Student: What surface of the target does this nanobody cover?

Tutor: It covers a sheet and nearby loops of a cold shock domain-containing protein from the Terrabacteria group, where exposed aromatic rings are bordered by charged side chains. All structures here are predicted, and every binding outcome is inferred from them, not measured.

Student: The target sequence is: MARGKIKRIFAERGYGFIRLEDNSEVFFHRSSVKDTAFESLAEGQEVEVQVQSAARGPRASEVKPVQEQSRT

The starting nanobody is: QVQLVESGGGLVQAGGSLRLSCAASGASIIDMYMTWFRQAPGKEREFVAAVQSEEGGATYLPSVKGRFTISRDNAKNTVYLQMSSLKPEDTAVYYCGGWGYEEYDEDDDNYYWGQGTQVTVSS

Numbering is sequential along each chain, and each step edits the incumbent, the best nanobody so far. What does Y33R/Q52K/Y101D do? Tyr33 hydrogen-bonds to the target's Pro58 backbone, Gln52 contacts its Phe17, Glu25 and Val26, and Tyr101 lies against its Tyr15, Phe17 and Phe27.

Tutor: The modelled interaction gets weaker, and no reliable pose emerges. Burying charges against aromatic rings is probably costly, though no single edit can be blamed.

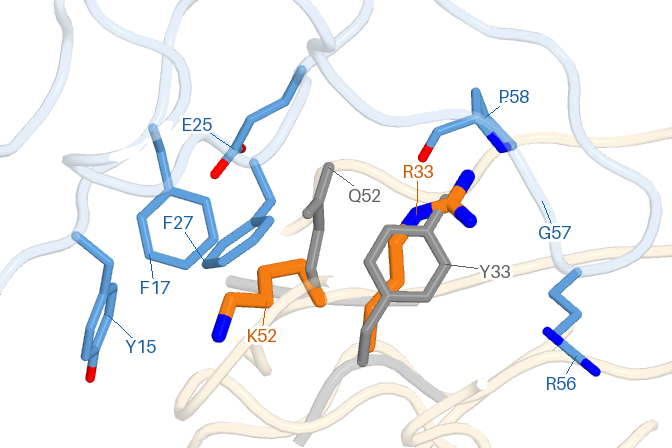
Q52K and Y33R on the earlier pose near target Phe17, Glu25 and Pro58, with old side chains gray, new ones orange and target residues blue. Here and below, any dashes link polar atoms that lie close in one sampled model; only those that persist from model to model count as bonds in the text.

Student: What about Q52N/Y101V, shortening the side chains that reach target Glu25 and the aromatic patch?

Tutor: It is computed to be unfavorable, with the nanobody's placement uncertain. Losing reach at both sites together may be too much here.

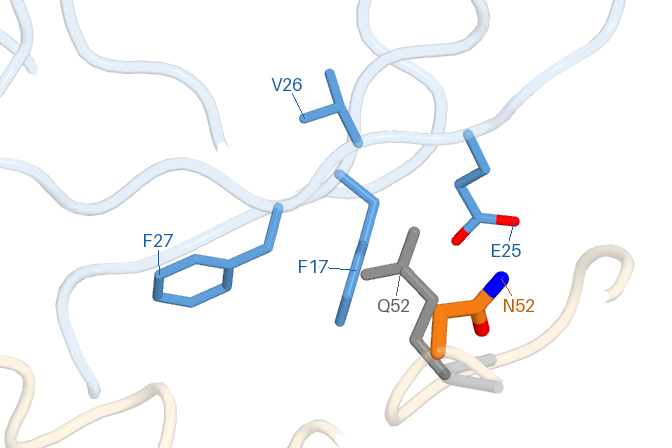
Q52N on the earlier pose, beside target Phe17 and Glu25.

Student: And E55T/G57L in CDR2? The Glu55 backbone hydrogen-bonds to target Lys7, while the binder's Gly57 grazes target Glu25.

Tutor: This pair weakens the modelled interaction and yields no dependable contacts. Leucine may fit poorly where the loop has glycine.

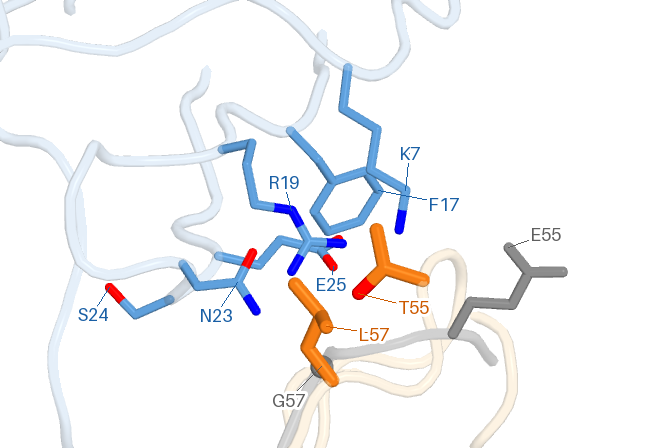
E55T/G57L on the earlier pose, near target Lys7, Arg19 and Glu25.

Student: Y33L/S53D replaces the tyrosine bonded to target Pro58 and a serine just reaching target Lys7 and Glu25. How does it fare?

Tutor: It is computed to be unfavorable, without a trustworthy pose. Leucine cannot supply that hydrogen bond, and aspartate might repel target Glu25.

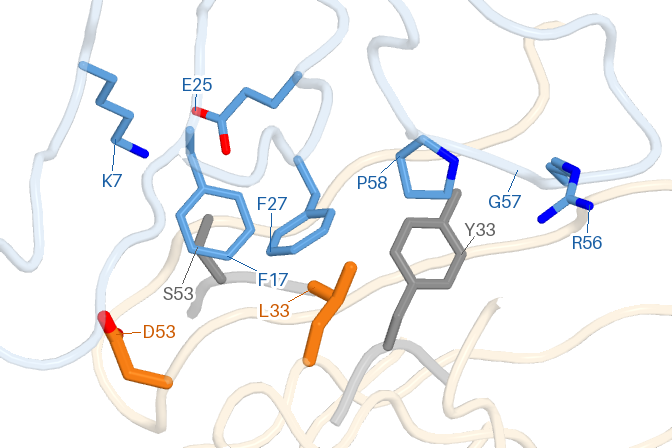
Y33L/S53D with target Lys7, Glu25 and Pro58.

Student: What of Y101V/D108P in CDR3? Tyr101 sits on the aromatic patch, and Asp108 brushes target Arg56.

Tutor: The modelled interaction is about unchanged, so the start remains the incumbent. Val101 meets target Phe10 and Phe17 and makes a backbone hydrogen bond to Tyr15, while Pro108 still brushes Arg56. The binder's Tyr33 trades its bond to target Pro58 for contact with Phe17, and its Asp107 backbone bonds to target Arg56. Gains and losses seem to cancel.

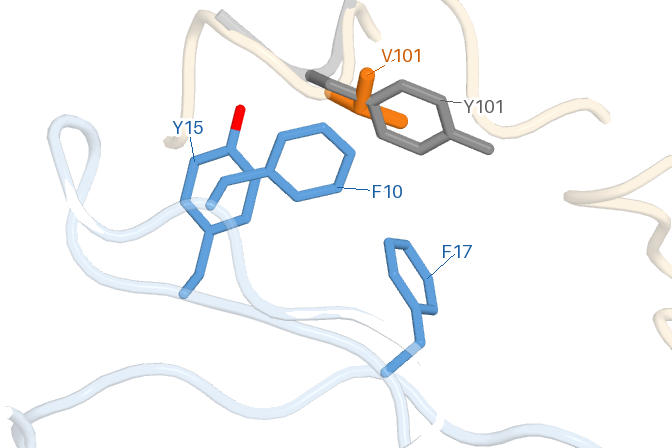
Y101V near target Phe10, Tyr15 and Phe17, with the old binder laid onto the new pose.

Student: How about E102D/Y104R? Glu102 forms a salt bridge with target Arg13, and Tyr104 rests on target Phe27, His29 and Arg59.

Tutor: The modelled interaction gets weaker, leaving the pose unresolved. Aspartate may fall short of target Arg13, and arginine would bring positive charge toward target Arg59.

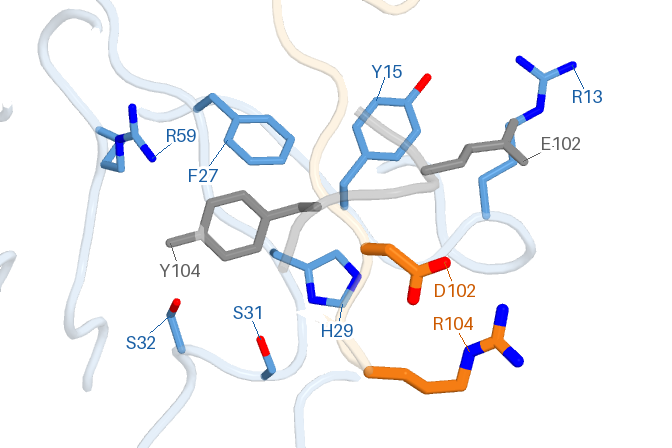
E102D/Y104R on the earlier pose, near target Arg13, Phe27 and Arg59.

Student: Q52E/E102W/D108Q alters residues facing target Glu25, Arg13 and Arg56, respectively. What follows?

Tutor: The combination is computed to be unfavorable and cannot be placed reliably. An acid beside target Glu25 and the lost salt bridge are both plausible causes.

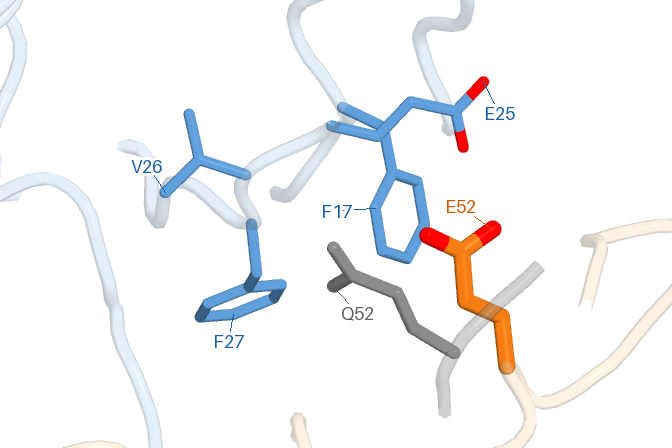
Q52E with target Phe17, Glu25 and Val26.

Student: And G57P/Y101V/Y111F? The glycine skims target Glu25, Tyr101 covers the aromatic patch, and Tyr111 leans on target Arg56.

Tutor: The modelled interaction weakens, with no clear pose. Since Y101V is tolerated alongside D108P, suspicion leans toward the rigid Pro57 or the missing Tyr111 hydroxyl.

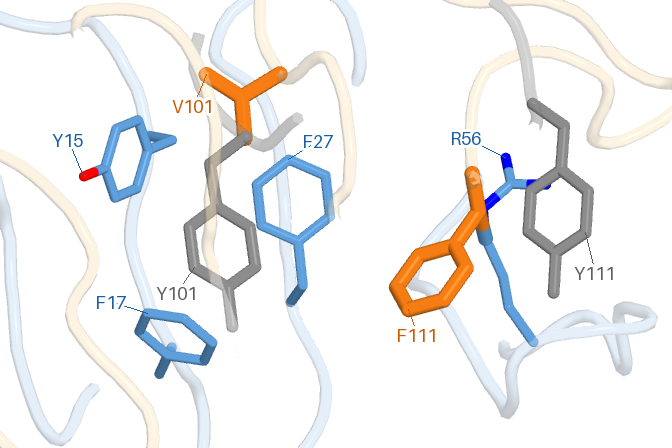
Y101V and Y111F with target Tyr15, Phe17, Phe27 and Arg56.

Student: What does A58T/G100V/D108G do? Ala58 and Gly100 have no consistent target contact, and Asp108 only brushes target Arg56.

Tutor: It is computed to be favorable and becomes the incumbent. The Gly108 backbone hydrogen-bonds to target Arg56, perhaps because glycine lets the loop turn closer. Thr58 and Val100 find no steady partner but could shape their loops. Elsewhere, Glu54 meets target Phe10, and Glu55 sits near the like charge of target Glu25.

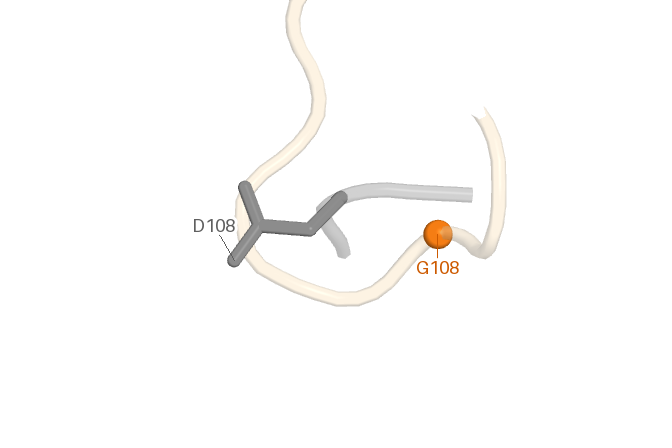
D108G with the old binder laid onto the new pose and no target residue near enough to draw.

Student: E54R/E55R reverses two charges. Glu54 touches target Phe10 and forms a salt bridge with Arg8, while Glu55 bridges to target Lys7 and Arg8. What happens?

Tutor: The modelled interaction gets stronger, and both edits carry forward. Arg54 lies near target Arg8 and Arg55 against target Lys7, like-charge pairings that do not explain the gain. The pose shifts, however: Tyr33 reaches target Phe17, Thr59 hydrogen-bonds to the target's Glu25 backbone, and Trp99 to its Tyr15. These may outweigh losing Asp31's salt bridge to target Arg13 and Tyr101's packing against target Tyr15 and Phe27.

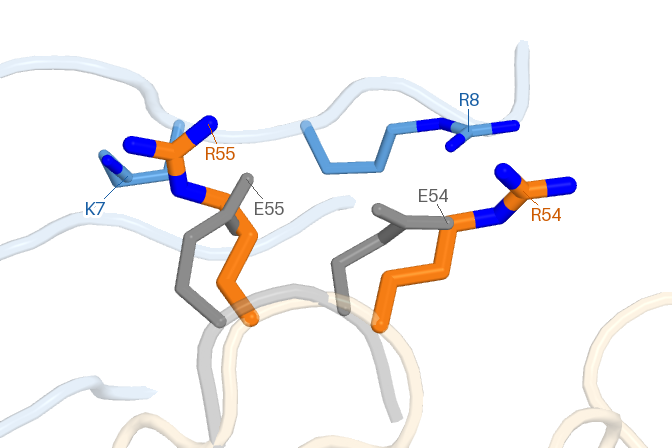
E54R/E55R near target Lys7 and Arg8, with the old binder laid onto the new pose.

Student: What about Q52N/R55T? Gln52 now rests on target Phe17, and Arg55 on target Lys7.

Tutor: This is computed to be strongly favorable, giving a new incumbent. Asn52 and Thr55 keep those contacts, and both now touch and hydrogen-bond to target Glu25. Arg54 also settles against target Phe10. Short, neutral donors probably suit the glutamate while easing repulsion from Lys7. Both residues appear in earlier losing steps, so their value seems to depend on their surroundings.

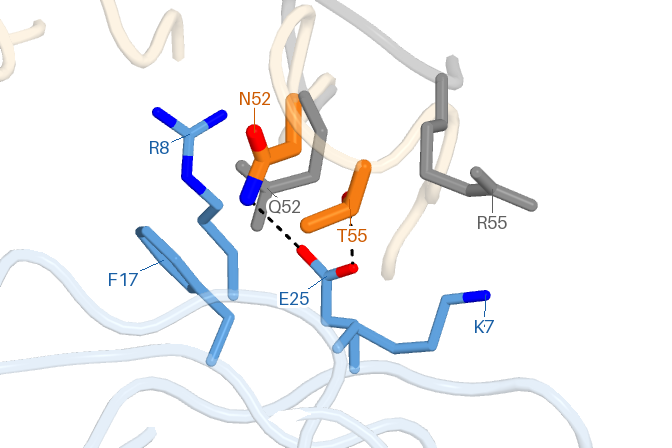
Q52N/R55T with target Lys7, Phe17 and Glu25.

Student: And G57S/Y101S? The glycine lightly contacts target Arg19 and Glu25. Tyr101 now lies on target Phe10 and Phe17, its backbone bonded to Tyr15.

Tutor: The modelled interaction gets much weaker, and no credible pose remains. Serine probably cannot cover those rings, though losing the glycine may also matter.

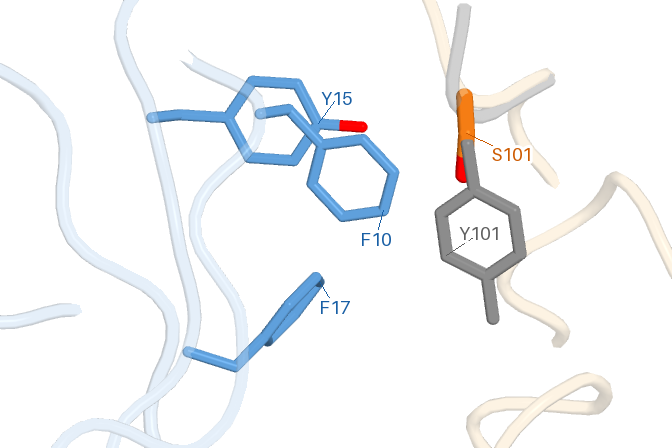
Y101S on the earlier pose, near target Phe10, Tyr15 and Phe17.

Student: How does Y104F/E106P fare? Tyr104 contacts target Tyr15 and Phe27, while Glu106 touches target His29 and forms a salt bridge with Arg59.

Tutor: It is computed to be strongly unfavorable. Both new residues keep the packing, but that salt bridge disappears, as do the hydrogen bonds from Trp99 to target Tyr15 and from the Asp105 backbone to target Arg56. A new bridge from Asp109 to target Arg56 apparently cannot compensate.

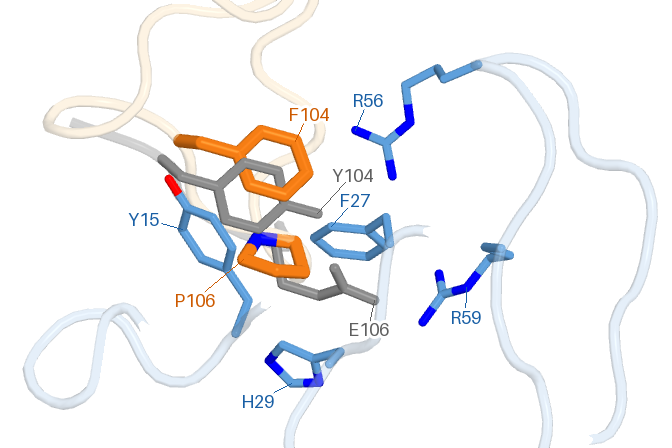
Y104F/E106P with target Tyr15, Phe27, His29 and Arg59.

Student: N52W/T55A/G57D changes the two short residues bonded to target Glu25, plus the nearby glycine. What is the result?

Tutor: The modelled interaction weakens sharply, with no settled placement. The edits likely dismantle those hydrogen bonds while adding bulk and negative charge near the glutamate.

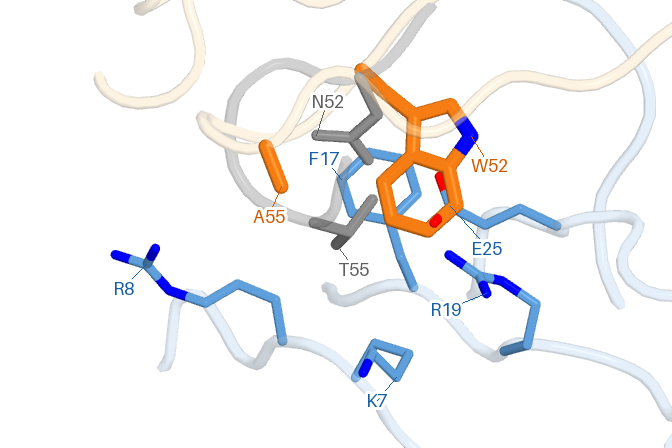
N52W and T55A on the earlier pose, near target Lys7, Phe17 and Glu25.

Student: What of N52D/R54Y? Asn52 contacts target Phe17 and Glu25, and Arg54 lies against target Arg8 and Phe10.

Tutor: The pair is computed to be highly unfavorable, and its pose is doubtful. Aspartate has asparagine's shape but swaps a donor for a negative charge, probably repelling target Glu25. The tyrosine's share is unknown.

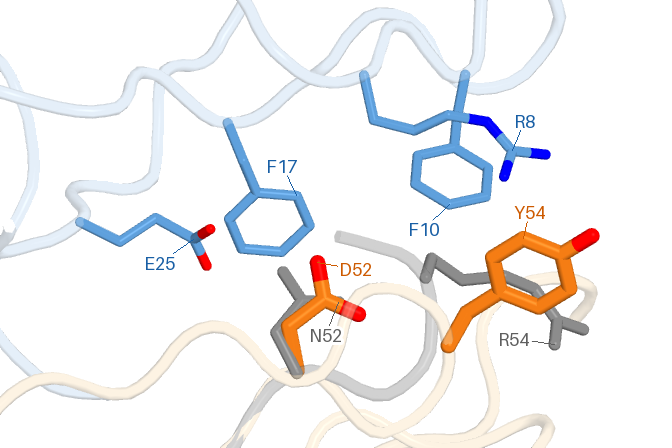
N52D/R54Y on the earlier pose, near target Arg8, Phe10 and Glu25.

Student: And E102R/Y111K? The Glu102 backbone hydrogen-bonds to target Arg13, and Tyr111 leans on target Arg56.

Tutor: The modelled interaction gets far weaker, with no reliable contacts to inspect. Each edit puts a positive charge by a target arginine, so repulsion is plausible.

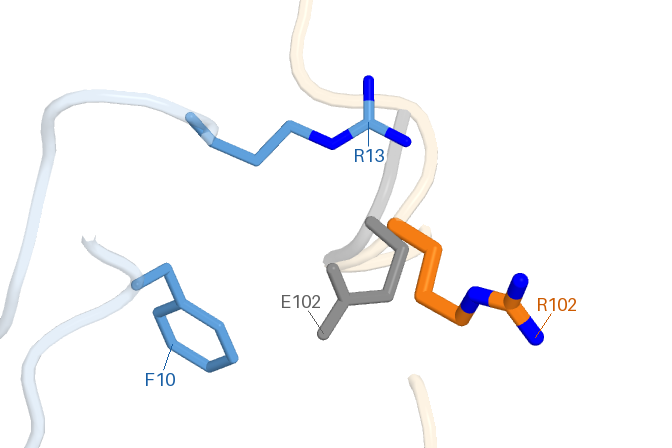
E102R with target Phe10 and Arg13.

Student: What does Y33K/T59Y do? Tyr33 touches target Phe17, and Thr59 bonds to the target's Glu25 backbone.

Tutor: It is computed to be very unfavorable despite new contacts. Lys33 bonds to the target's Pro58 backbone, and Tyr59 nestles against its Ser24, Val26, Val51 and Pro58. Thr58 gains a backbone bond to target Glu25, and Glu102 a salt bridge to target Arg13. However, both original contacts go, along with Thr55's packing against target Glu25 and Trp99's bond to target Tyr15. Those may be worth more.

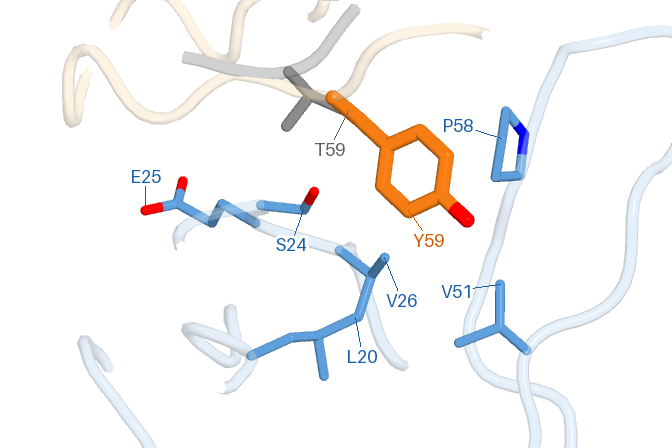
T59Y with target Ser24, Val26, Val51 and Pro58.

Student: How about S28T/T55D/Y101F? Ser28 has no regular partner, Thr55 contacts target Lys7 and Glu25, and Tyr101 covers target Phe10 and Phe17.

Tutor: The modelled interaction becomes much weaker, and the pose is uncertain. Aspartate may repel target Glu25, but its effect cannot be separated from the other edits.

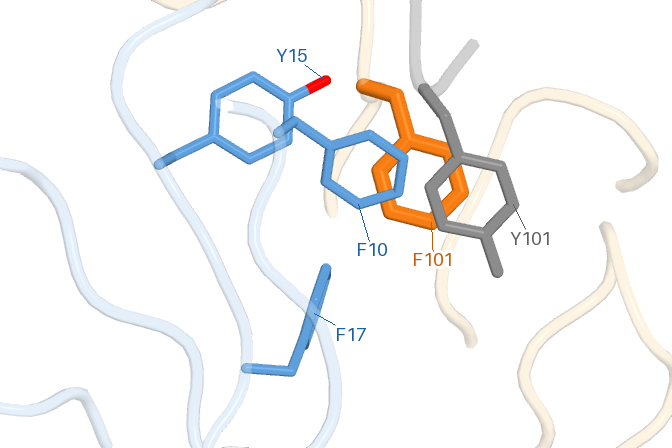
Y101F with target Phe10, Tyr15 and Phe17.

Student: Which design comes out best?

Tutor: The incumbent carrying Q52N/E54R/E55T/A58T/G100V/D108G, whose modelled interaction is far stronger than the start's, with a confidently predicted interface. Its sequence is: QVQLVESGGGLVQAGGSLRLSCAASGASIIDMYMTWFRQAPGKEREFVAAVNSRTGGTTYLPSVKGRFTISRDNAKNTVYLQMSSLKPEDTAVYYCGGWVYEEYDEDGDNYYWGQGTQVTVSS

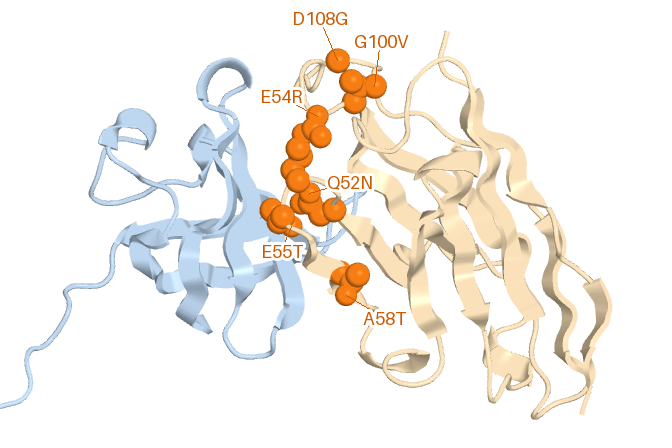
The final complex, with the target pale blue, the binder pale orange and side chains that differ from the start as orange spheres.

Student: What does this target want from a binder?

Tutor: The predictions favor aromatic cover for the target's Phe10, Tyr15, Phe17 and Phe27, supplied by the binder's Tyr33, Trp99, Tyr101 and Tyr104, although valine at 101 is tolerated in one setting. Around target Glu25, they favor short, neutral hydrogen-bonding residues: Asn52 and Thr55 together, supported by Thr59.

The target loop from Ala55 to Pro58 rests against the binder's Phe37, Phe47 and Tyr111, with backbone bonds from Asp105 and Gly108 to target Arg56. At the edges, Glu106 offers an acid to target Arg59, and Arg54 lays its long side chain against target Phe10.

The predictions disfavor combinations that put acids near target Glu25, add positive charge at binder positions 102, 104 or 111, replace the binder's Gly57, or swap its central aromatics for polar or charged residues. Because the edits come in groups, these are preferences among combinations, and no single residue's contribution is isolated.